# Reshaping a minibinder for a phosphatidylethanolamine-binding protein

The target is a phosphatidylethanolamine-binding protein from Mucoromycota fungi, or possibly one domain of it. Its site spans a short helix, several strands and neighboring loops, mixing hydrophobic and charged side chains.

Target sequence: MPLVTSDQAIESALRSDGIIPDIIDSIHQTTLLDVSFGDGKDVTLGNTLAVSETQHTPRVTFMSENPSDKYTLIMTDPDAPSRNEPRMREYRHWIVTNLSGSSPTEFAPSNLSQGTELTSYMGPAPPRGTGPHRYVFLLYKQSHGTNVDTLQQSLSSDRPGFRAKQFSSHGQLELVGANYFFAENK

The binder has 68 residues, forming two helices joined by a loop.

Starting sequence: SDEDEEEIEELRKEIRELYDEIMEVFSELNDSDLSDEELEKNMAYLRFLMRRHRQKMRELERKLERMQ

Modelled complex:
């Protein structure tokens, strides 16, 4: 370990809640991934939200300096059916490609309907009594070599068994932002 | 109206200032050799800035909706 830590602030949060290494190995954050399910229901790096509050697609905002850049957003749960015995890790909840970010002068939310949805939004549905589940948003910058049809074909028909790291590597996707919350069905 | 446009521009400026500070905090923590306690304090500050930024974003969103 370098005597002066080189970890980004976001990596410290992700590591403390085990997202590194459970889902990703590292992140070089270059944009803030702002996710909100409504007034008072914002995602802020490991807060708890109610299952009932998160059943609709959230508002997603992030900055993009180059308007031609396209992005892929993933929502995934590594704790299916539980964090202690995650036999179905990861459960993919949402994948949208070809998203645009906001210009640095407008701070406008991403127009999710203009993206290409590879996996439709499924809100958190943690089984009763399985404890808190991590619901993790990952934002990737697409490269010029990213082929959405190939990415779609790489996905199984079922949501369990997803591996965000393998998916992003296959698509030459660069991780640029992350955010997450906990939800539990007691 | 002209007053609404001025308010929106001021909000955008405030949001940009918060955004820039958040990105500075991300950068500063990478170069530090901090104890667990110091990291916790810095992460709490980061989360505070993120919440403040979200509040201002919500205010902007409401004003833009009124102009529709």

All structures and binding effects here are computed predictions, not experimental results. Each trial alters the best design so far, called the parent sequence. Target residues are always labeled as such; all others are the binder's.

## Trial 1

Serine goes in place of Tyr19 and aspartate in place of Asn30. On the first helix, Tyr19 hydrogen-bonds to target Thr31 and rests against target Leu32, Met63 and Phe107. In the loop, Asn30 pairs backbones with target Asp7.

Predicted binding is much weaker, and no reliable complex emerges. Removing the well-connected aromatic ring is a likely cause, though neither swap is tested alone.

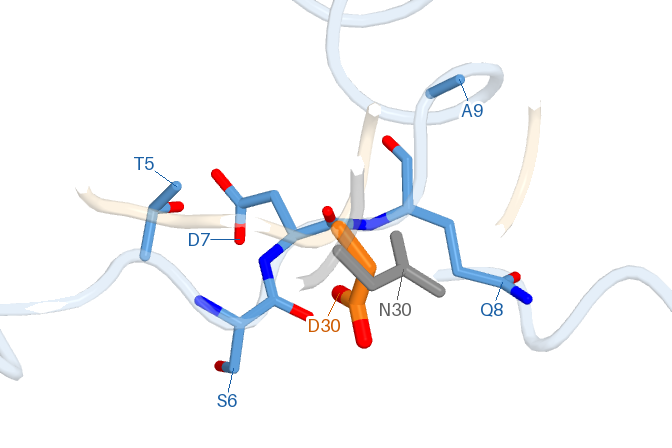
Aspartate in place of Asn30 near target Asp7 and Gln8, overlaid on the parent's pose, with the old side chain gray, the new orange and target residues blue. The close-ups each come from a single predicted structure, whose polar contacts are dashed; some don't hold up in repeat predictions, and the text doesn't count them.

## Trial 2

This trial puts glutamine in place of Phe26, which touches target Ile10 and Gln29, and tyrosine in place of Met57, which meets target Thr61 and Phe107 from the second helix.

The result is a predicted loss. The binder shifts: Gln26 hydrogen-bonds to the backbone of target Leu32, while Tyr19 and Ile22 lose their packing against that leucine. Tyr57 retains only target Phe107. New polar contacts may not repay the disturbed hydrophobic fit.

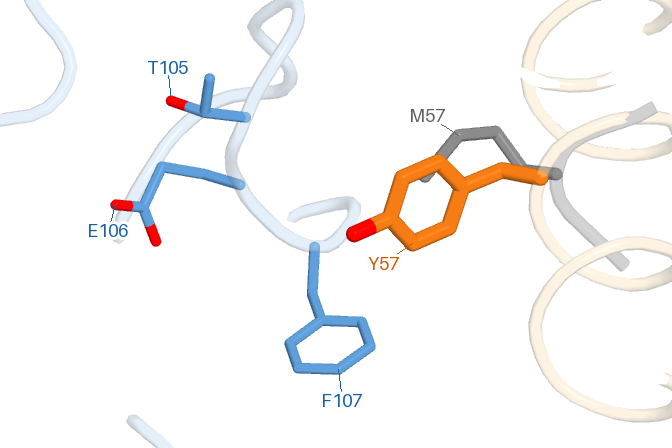
Tyrosine in place of Met57 near target Phe107, with the old binder overlaid on the new pose.

## Trial 3

The swaps are tyrosine in place of Arg16, isoleucine in place of Asp33, arginine in place of Glu61 and glycine in place of Arg62. Arg16 lies against target Phe107, and Asp33 grazes target Val4. Glu61 and Arg62 form salt bridges with target Arg59 and Asp39, respectively.

The combination is computed to be highly unfavorable, leaving the binder's placement uncertain. Arg61 may repel target Arg59, while glycine removes a charge and could loosen the helix.

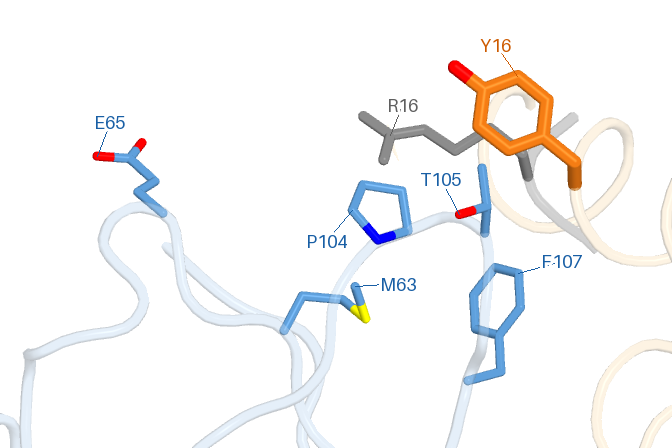
Tyrosine in place of Arg16 near target Pro104 and Phe107.

## Trial 4

Phenylalanine in place of Ile15 comes with valine in place of Leu46. Ile15 contacts target Phe107, while Leu46 only brushes target Ala9 and Leu45.

A large predicted loss follows, with no dependable bound structure. The ring might crowd target Phe107, and valine generally suits helices less well than leucine.

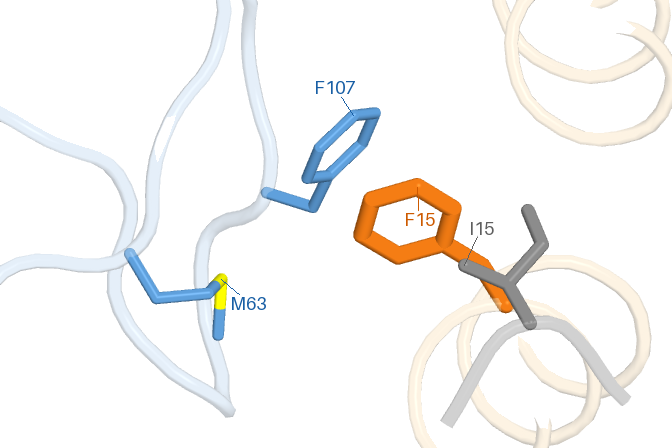
Phenylalanine in place of Ile15 beside target Met63 and Phe107.

## Trial 5

This variant has tyrosine in place of Phe26, histidine in place of Leu39, phenylalanine in place of Arg58 and methionine in place of Glu61. Phe26 meets target Ile10 and Gln29, and Leu39 skims target Ser12. Arg58 pairs with target Asp39 and Asp42, and Glu61 with target Arg59.

Predicted binding is far weaker, and the interface cannot be modelled reliably. Removing two salt-bridging side chains plausibly contributes.

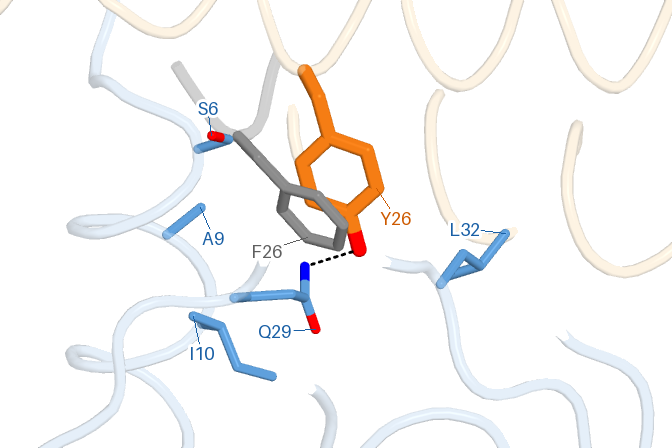
Tyrosine in place of Phe26 near target Ile10, Gln29 and Leu32.

## Trial 6

Glutamate goes in place of Arg12, leucine in place of Ile15, valine in place of Ile22 and phenylalanine in place of Arg51. The isoleucines contact target Phe107 and Leu32, respectively. Arg12 lightly touches the target loop around Glu106, and Arg51 grazes target Thr44.

The predicted loss is large, and no convincing binding arrangement appears. Glu12 may repel target Glu106, and valine may fall short of target Leu32.

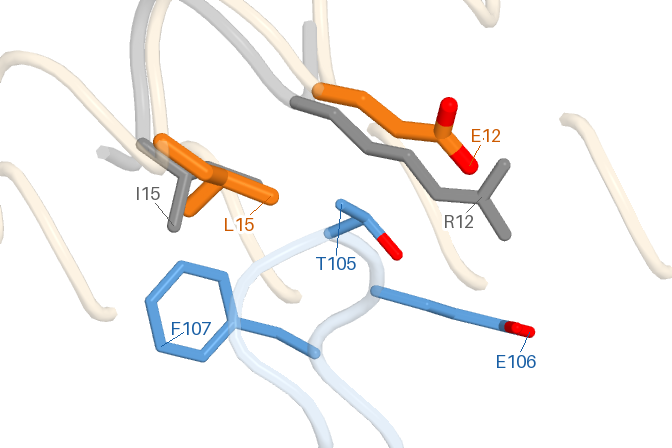
Glutamate in place of Arg12 and leucine in place of Ile15 near target Glu106 and Phe107.

## Trial 7

The loop receives serine in place of Asn30 and proline in place of Ser32. The old residues make backbone hydrogen bonds with target Asp7 and Thr5, respectively, and Asn30 also touches target Gln8.

Predicted binding is stronger, and both swaps enter the parent sequence. Ser30 still meets target Gln8, while Pro32 has no lasting contact. The contacts do not explain the gain; proline may stiffen the loop.

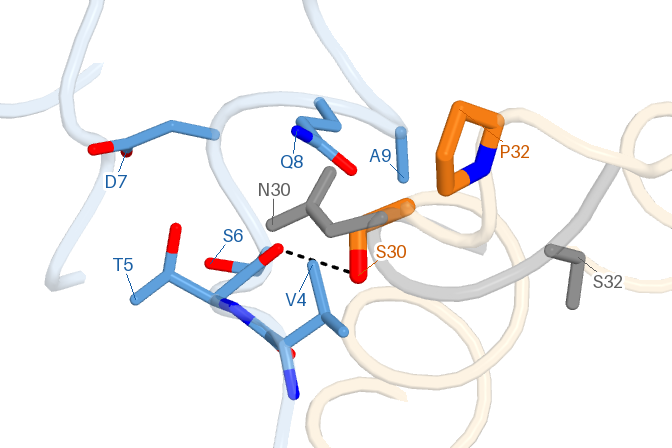
Serine in place of Asn30 and proline in place of Ser32 near target Thr5, Asp7 and Gln8.

## Trial 8

Histidine goes in place of Pro32, which has no steady partner, and glutamine in place of Glu61, which bridges to target Arg59.

The pair is computed to be strongly unfavorable. His32 finds no partner either, and Gln61 scarcely reaches target Arg59. Arg62 and Glu65 lose their salt bridges, and Arg16 its hydrogen bond to target Pro104. Loop flexibility or lost charge pairing in this parent could be responsible.

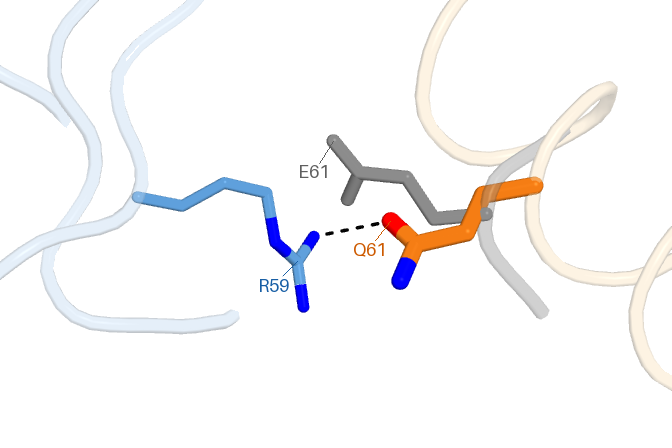
Glutamine in place of Glu61 beside target Arg59.

## Trial 9

Alanine in place of Glu9 accompanies serine in place of Arg54. Glu9 makes no persistent contact, whereas Arg54 bridges to target Asp34 and lies against target Ser36 and Asp42.

This brings a predicted gain, and both swaps carry forward. Ser54 and neighboring His53 now hydrogen-bond to target Asp34, although Arg62 and Glu65 lose their salt bridges. The smaller side chain may let the helix settle closer to the target strand.

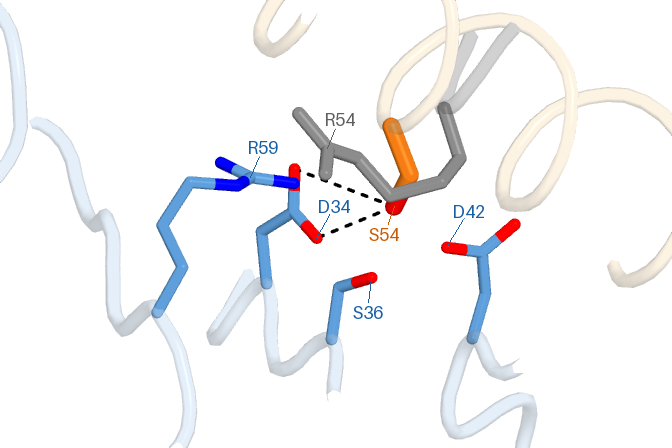
Serine in place of Arg54 among target Asp34, Ser36, Asp42 and Arg59.

## Trial 10

Next come leucine in place of Ile15, which touches target Phe107, and glycine in place of Ser35, a loop residue without a steady partner.

Predicted binding is essentially unchanged, so the parent sequence stays. Leu15 keeps the contact, suggesting that a similarly sized aliphatic side chain serves equally well.

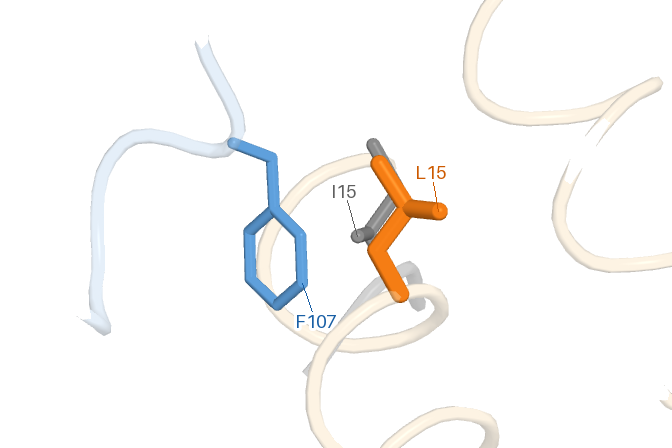
Leucine in place of Ile15 beside target Phe107.

## Trial 11

The swaps are tyrosine in place of Phe26, asparagine in place of Leu29, isoleucine in place of Arg47 and lysine in place of Arg51. Phe26 now contacts target Gln29 and Leu32, and Leu29 meets target Ala9. Arg47 hydrogen-bonds to the backbone of target Thr44 and Leu45, while Arg51 brushes target Asp42 and Thr44.

Predicted binding is much weaker. Tyr26 adds a hydrogen bond to target Gln29 and Lys51 meets target Thr44, but Asn29 disengages and Ile47 loses the backbone bonds. Those losses probably outweigh the additions.

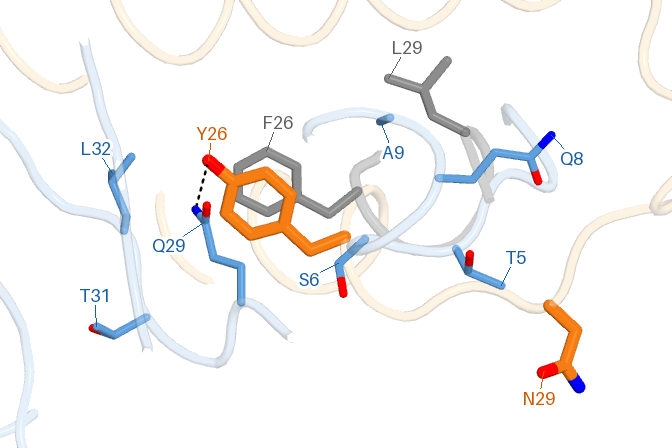
Tyrosine in place of Phe26 and asparagine in place of Leu29 near target Ala9, Gln29 and Leu32.

## Trial 12

Phenylalanine goes in place of both Tyr19, which rests on target Leu32 and Met63, and Met23, which skims target Thr30, Thr31 and Leu32.

The change is computed to be unfavorable. Phe19 keeps its partners, Phe23 nestles against target Gln29, Thr31 and Leu32, and Ser30 slips off target Asp7. These contacts offer no clear explanation.

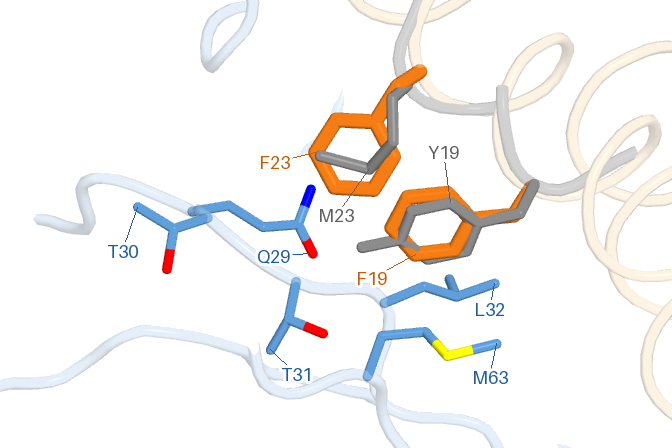
Phenylalanine in place of Tyr19 and Met23 near target Thr31, Leu32 and Met63.

## Trial 13

This trial puts alanine in place of Arg16 and valine in place of Glu61. Arg16 hydrogen-bonds to the backbone of target Pro104 and touches target Phe107. Glu61 now leans on target Pro109.

Little changes in predicted binding, and neither swap is kept. Ala16 and Val61 preserve the contacts with target Phe107 and Pro109. Glu61 may be replaceable because this parent already lacks its salt bridge.

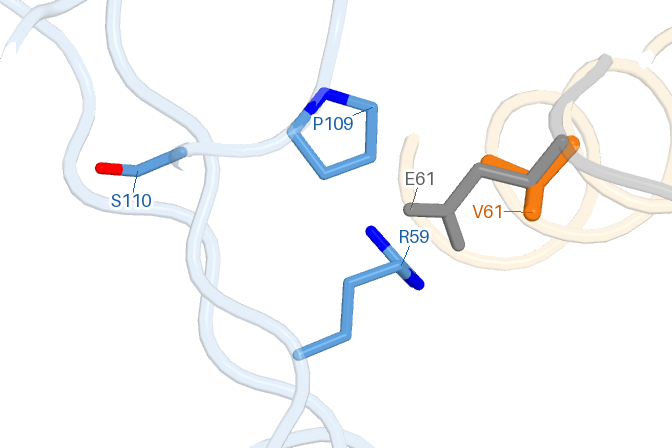
Valine in place of Glu61 near target Arg59 and Pro109.

## Trial 14

Arginine goes in place of Asp31, threonine in place of both Met50 and Glu61, and glutamine in place of Ser54. Asp31 has no steady partner, and Met50 contacts target Leu32, Thr44 and Leu45. Ser54 bonds to target Asp34, and Glu61 touches target Pro109.

The outcome is a large predicted loss, without a trustworthy complex. Thr50 may leave a hydrophobic gap, and Gln54 may restore unwelcome bulk.

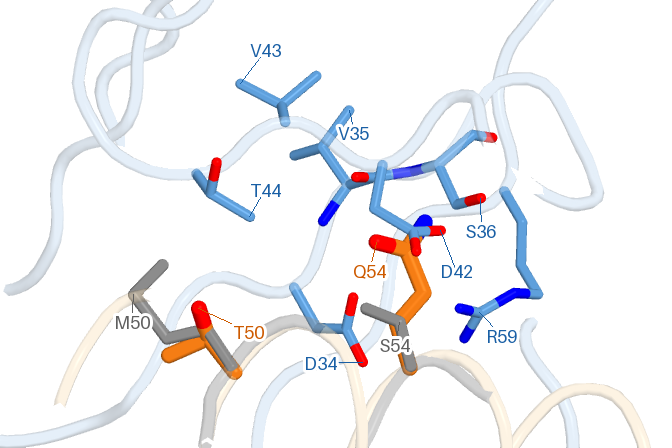
Threonine in place of Met50 and glutamine in place of Ser54 near target Asp34 and Thr44, overlaid on the parent's pose.

## Trial 15

This variant carries methionine in place of Phe26, arginine in place of Leu29, leucine in place of Met57 and tyrosine in place of Leu64. Phe26 touches target Gln29 and Leu32, and Leu29 meets target Ala9. Met57 contacts target Thr61 and Phe107, while Leu64 grazes target Pro109.

The set is computed to be favorable and joins the parent sequence. Met26 rests on target Leu32 and pairs backbones with target Ala9 and Ile10; Glu28 also bonds to that alanine. Arg29 bridges to target Glu11 and bonds to the backbone of target Ser6. Leu57 meets target Asp34 and Thr61, while Tyr64 stays free. The new polar network around the loop is a plausible cause, though no swap is isolated.

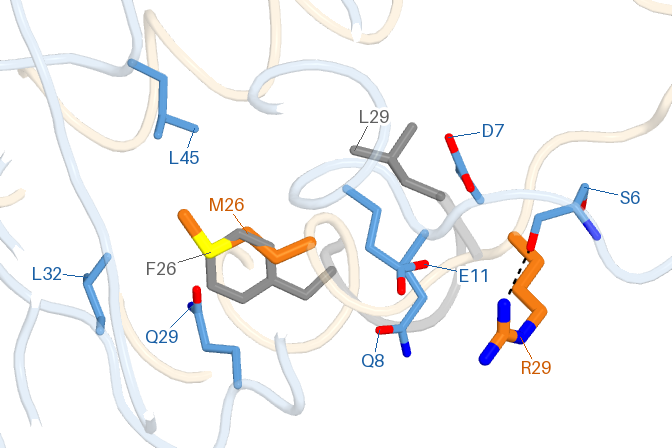
Methionine in place of Phe26 and arginine in place of Leu29 near target Ser6, Glu11 and Leu32.

## Trial 16

Threonine goes in place of Glu28, phenylalanine in place of Arg47, glutamine in place of Arg51 and tyrosine in place of Leu57. Glu28 bonds to the backbone of target Ala9, and Arg47 to that of target Thr44 and Leu45. Arg51 skims target Asp42 and Thr44, and Leu57 contacts target Asp34 and Thr61.

Predicted binding is far weaker, with no well-defined placement. Phenylalanine cannot supply arginine's hydrogen bonds, and Tyr57 may be too bulky.

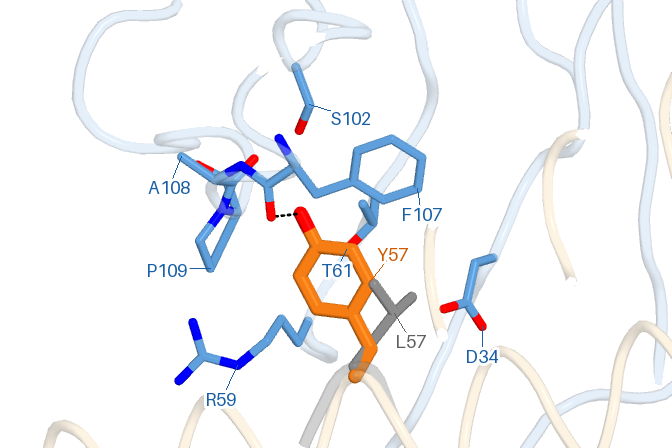
Tyrosine in place of Leu57 near target Asp34, Thr61 and Phe107.

## Trial 17

The swaps are alanine in place of Leu46, glutamine in place of both Arg47 and Arg58, and methionine in place of Leu60. Leu46 touches target Leu45, and Arg47 bonds to the target backbone there. Arg58 bonds to target Ser36 and bridges to target Asp39 and Asp42, while Leu60 brushes target Glu106 and Phe107.

A predicted loss results. Gln47 preserves the backbone bonds and Met60 reaches target Phe107, but Ala46 loses contact, Gln58 hardly engages and Arg29 loses its salt bridge. Reduced charge pairing and packing probably both contribute.

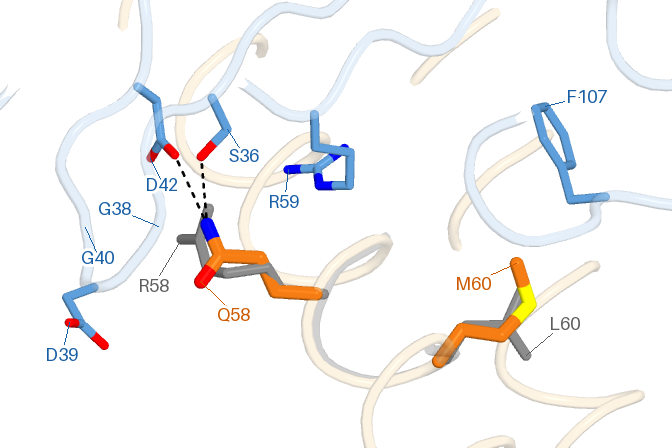
Glutamine in place of Arg58 and methionine in place of Leu60 near target Asp39, Asp42 and Phe107.

## What the predictions favor

The best design comes from trial 15 and includes the swaps of trials 7 and 9. Its predicted binding is much stronger than the starting design's.

Final sequence: SDEDEEEIAELRKEIRELYDEIMEVMSERSDPDLSDEELEKNMAYLRFLMRRHSQKLRELERKYERMQ

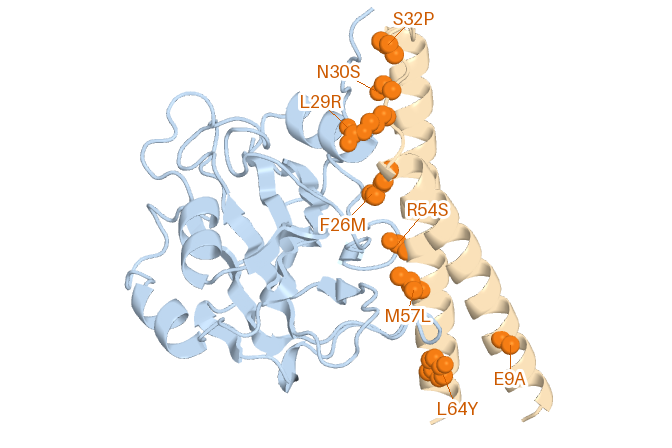
The final complex, with the target pale blue, the binder pale orange and side chains that differ from the start as orange spheres.

Because swaps come in groups, preferences at single positions remain inferences. On the first helix, the predictions favor a hydrophobic face: isoleucine or leucine at position 15 against target Phe107, and Tyr19, Ile22, Met23 and Met26 around target Leu32. In the loop, they favor Arg29 opposite target Glu11, along with Ser30 and Pro32.

On the second helix, they favor a hydrogen-bond donor at position 47 and a long hydrophobic side chain at 50, both facing target Thr44 and Leu45. His53 and a small polar residue at 54 suit target Asp34, leucine fits at 57, and a positive charge at 58 complements target Asp39 and Asp42.

They disfavor combinations that put aromatic rings at positions 15 or 57, glutamine or tyrosine at 26, short side chains at 19 or 50, hydrophobic residues at 47, or neutral residues at 58.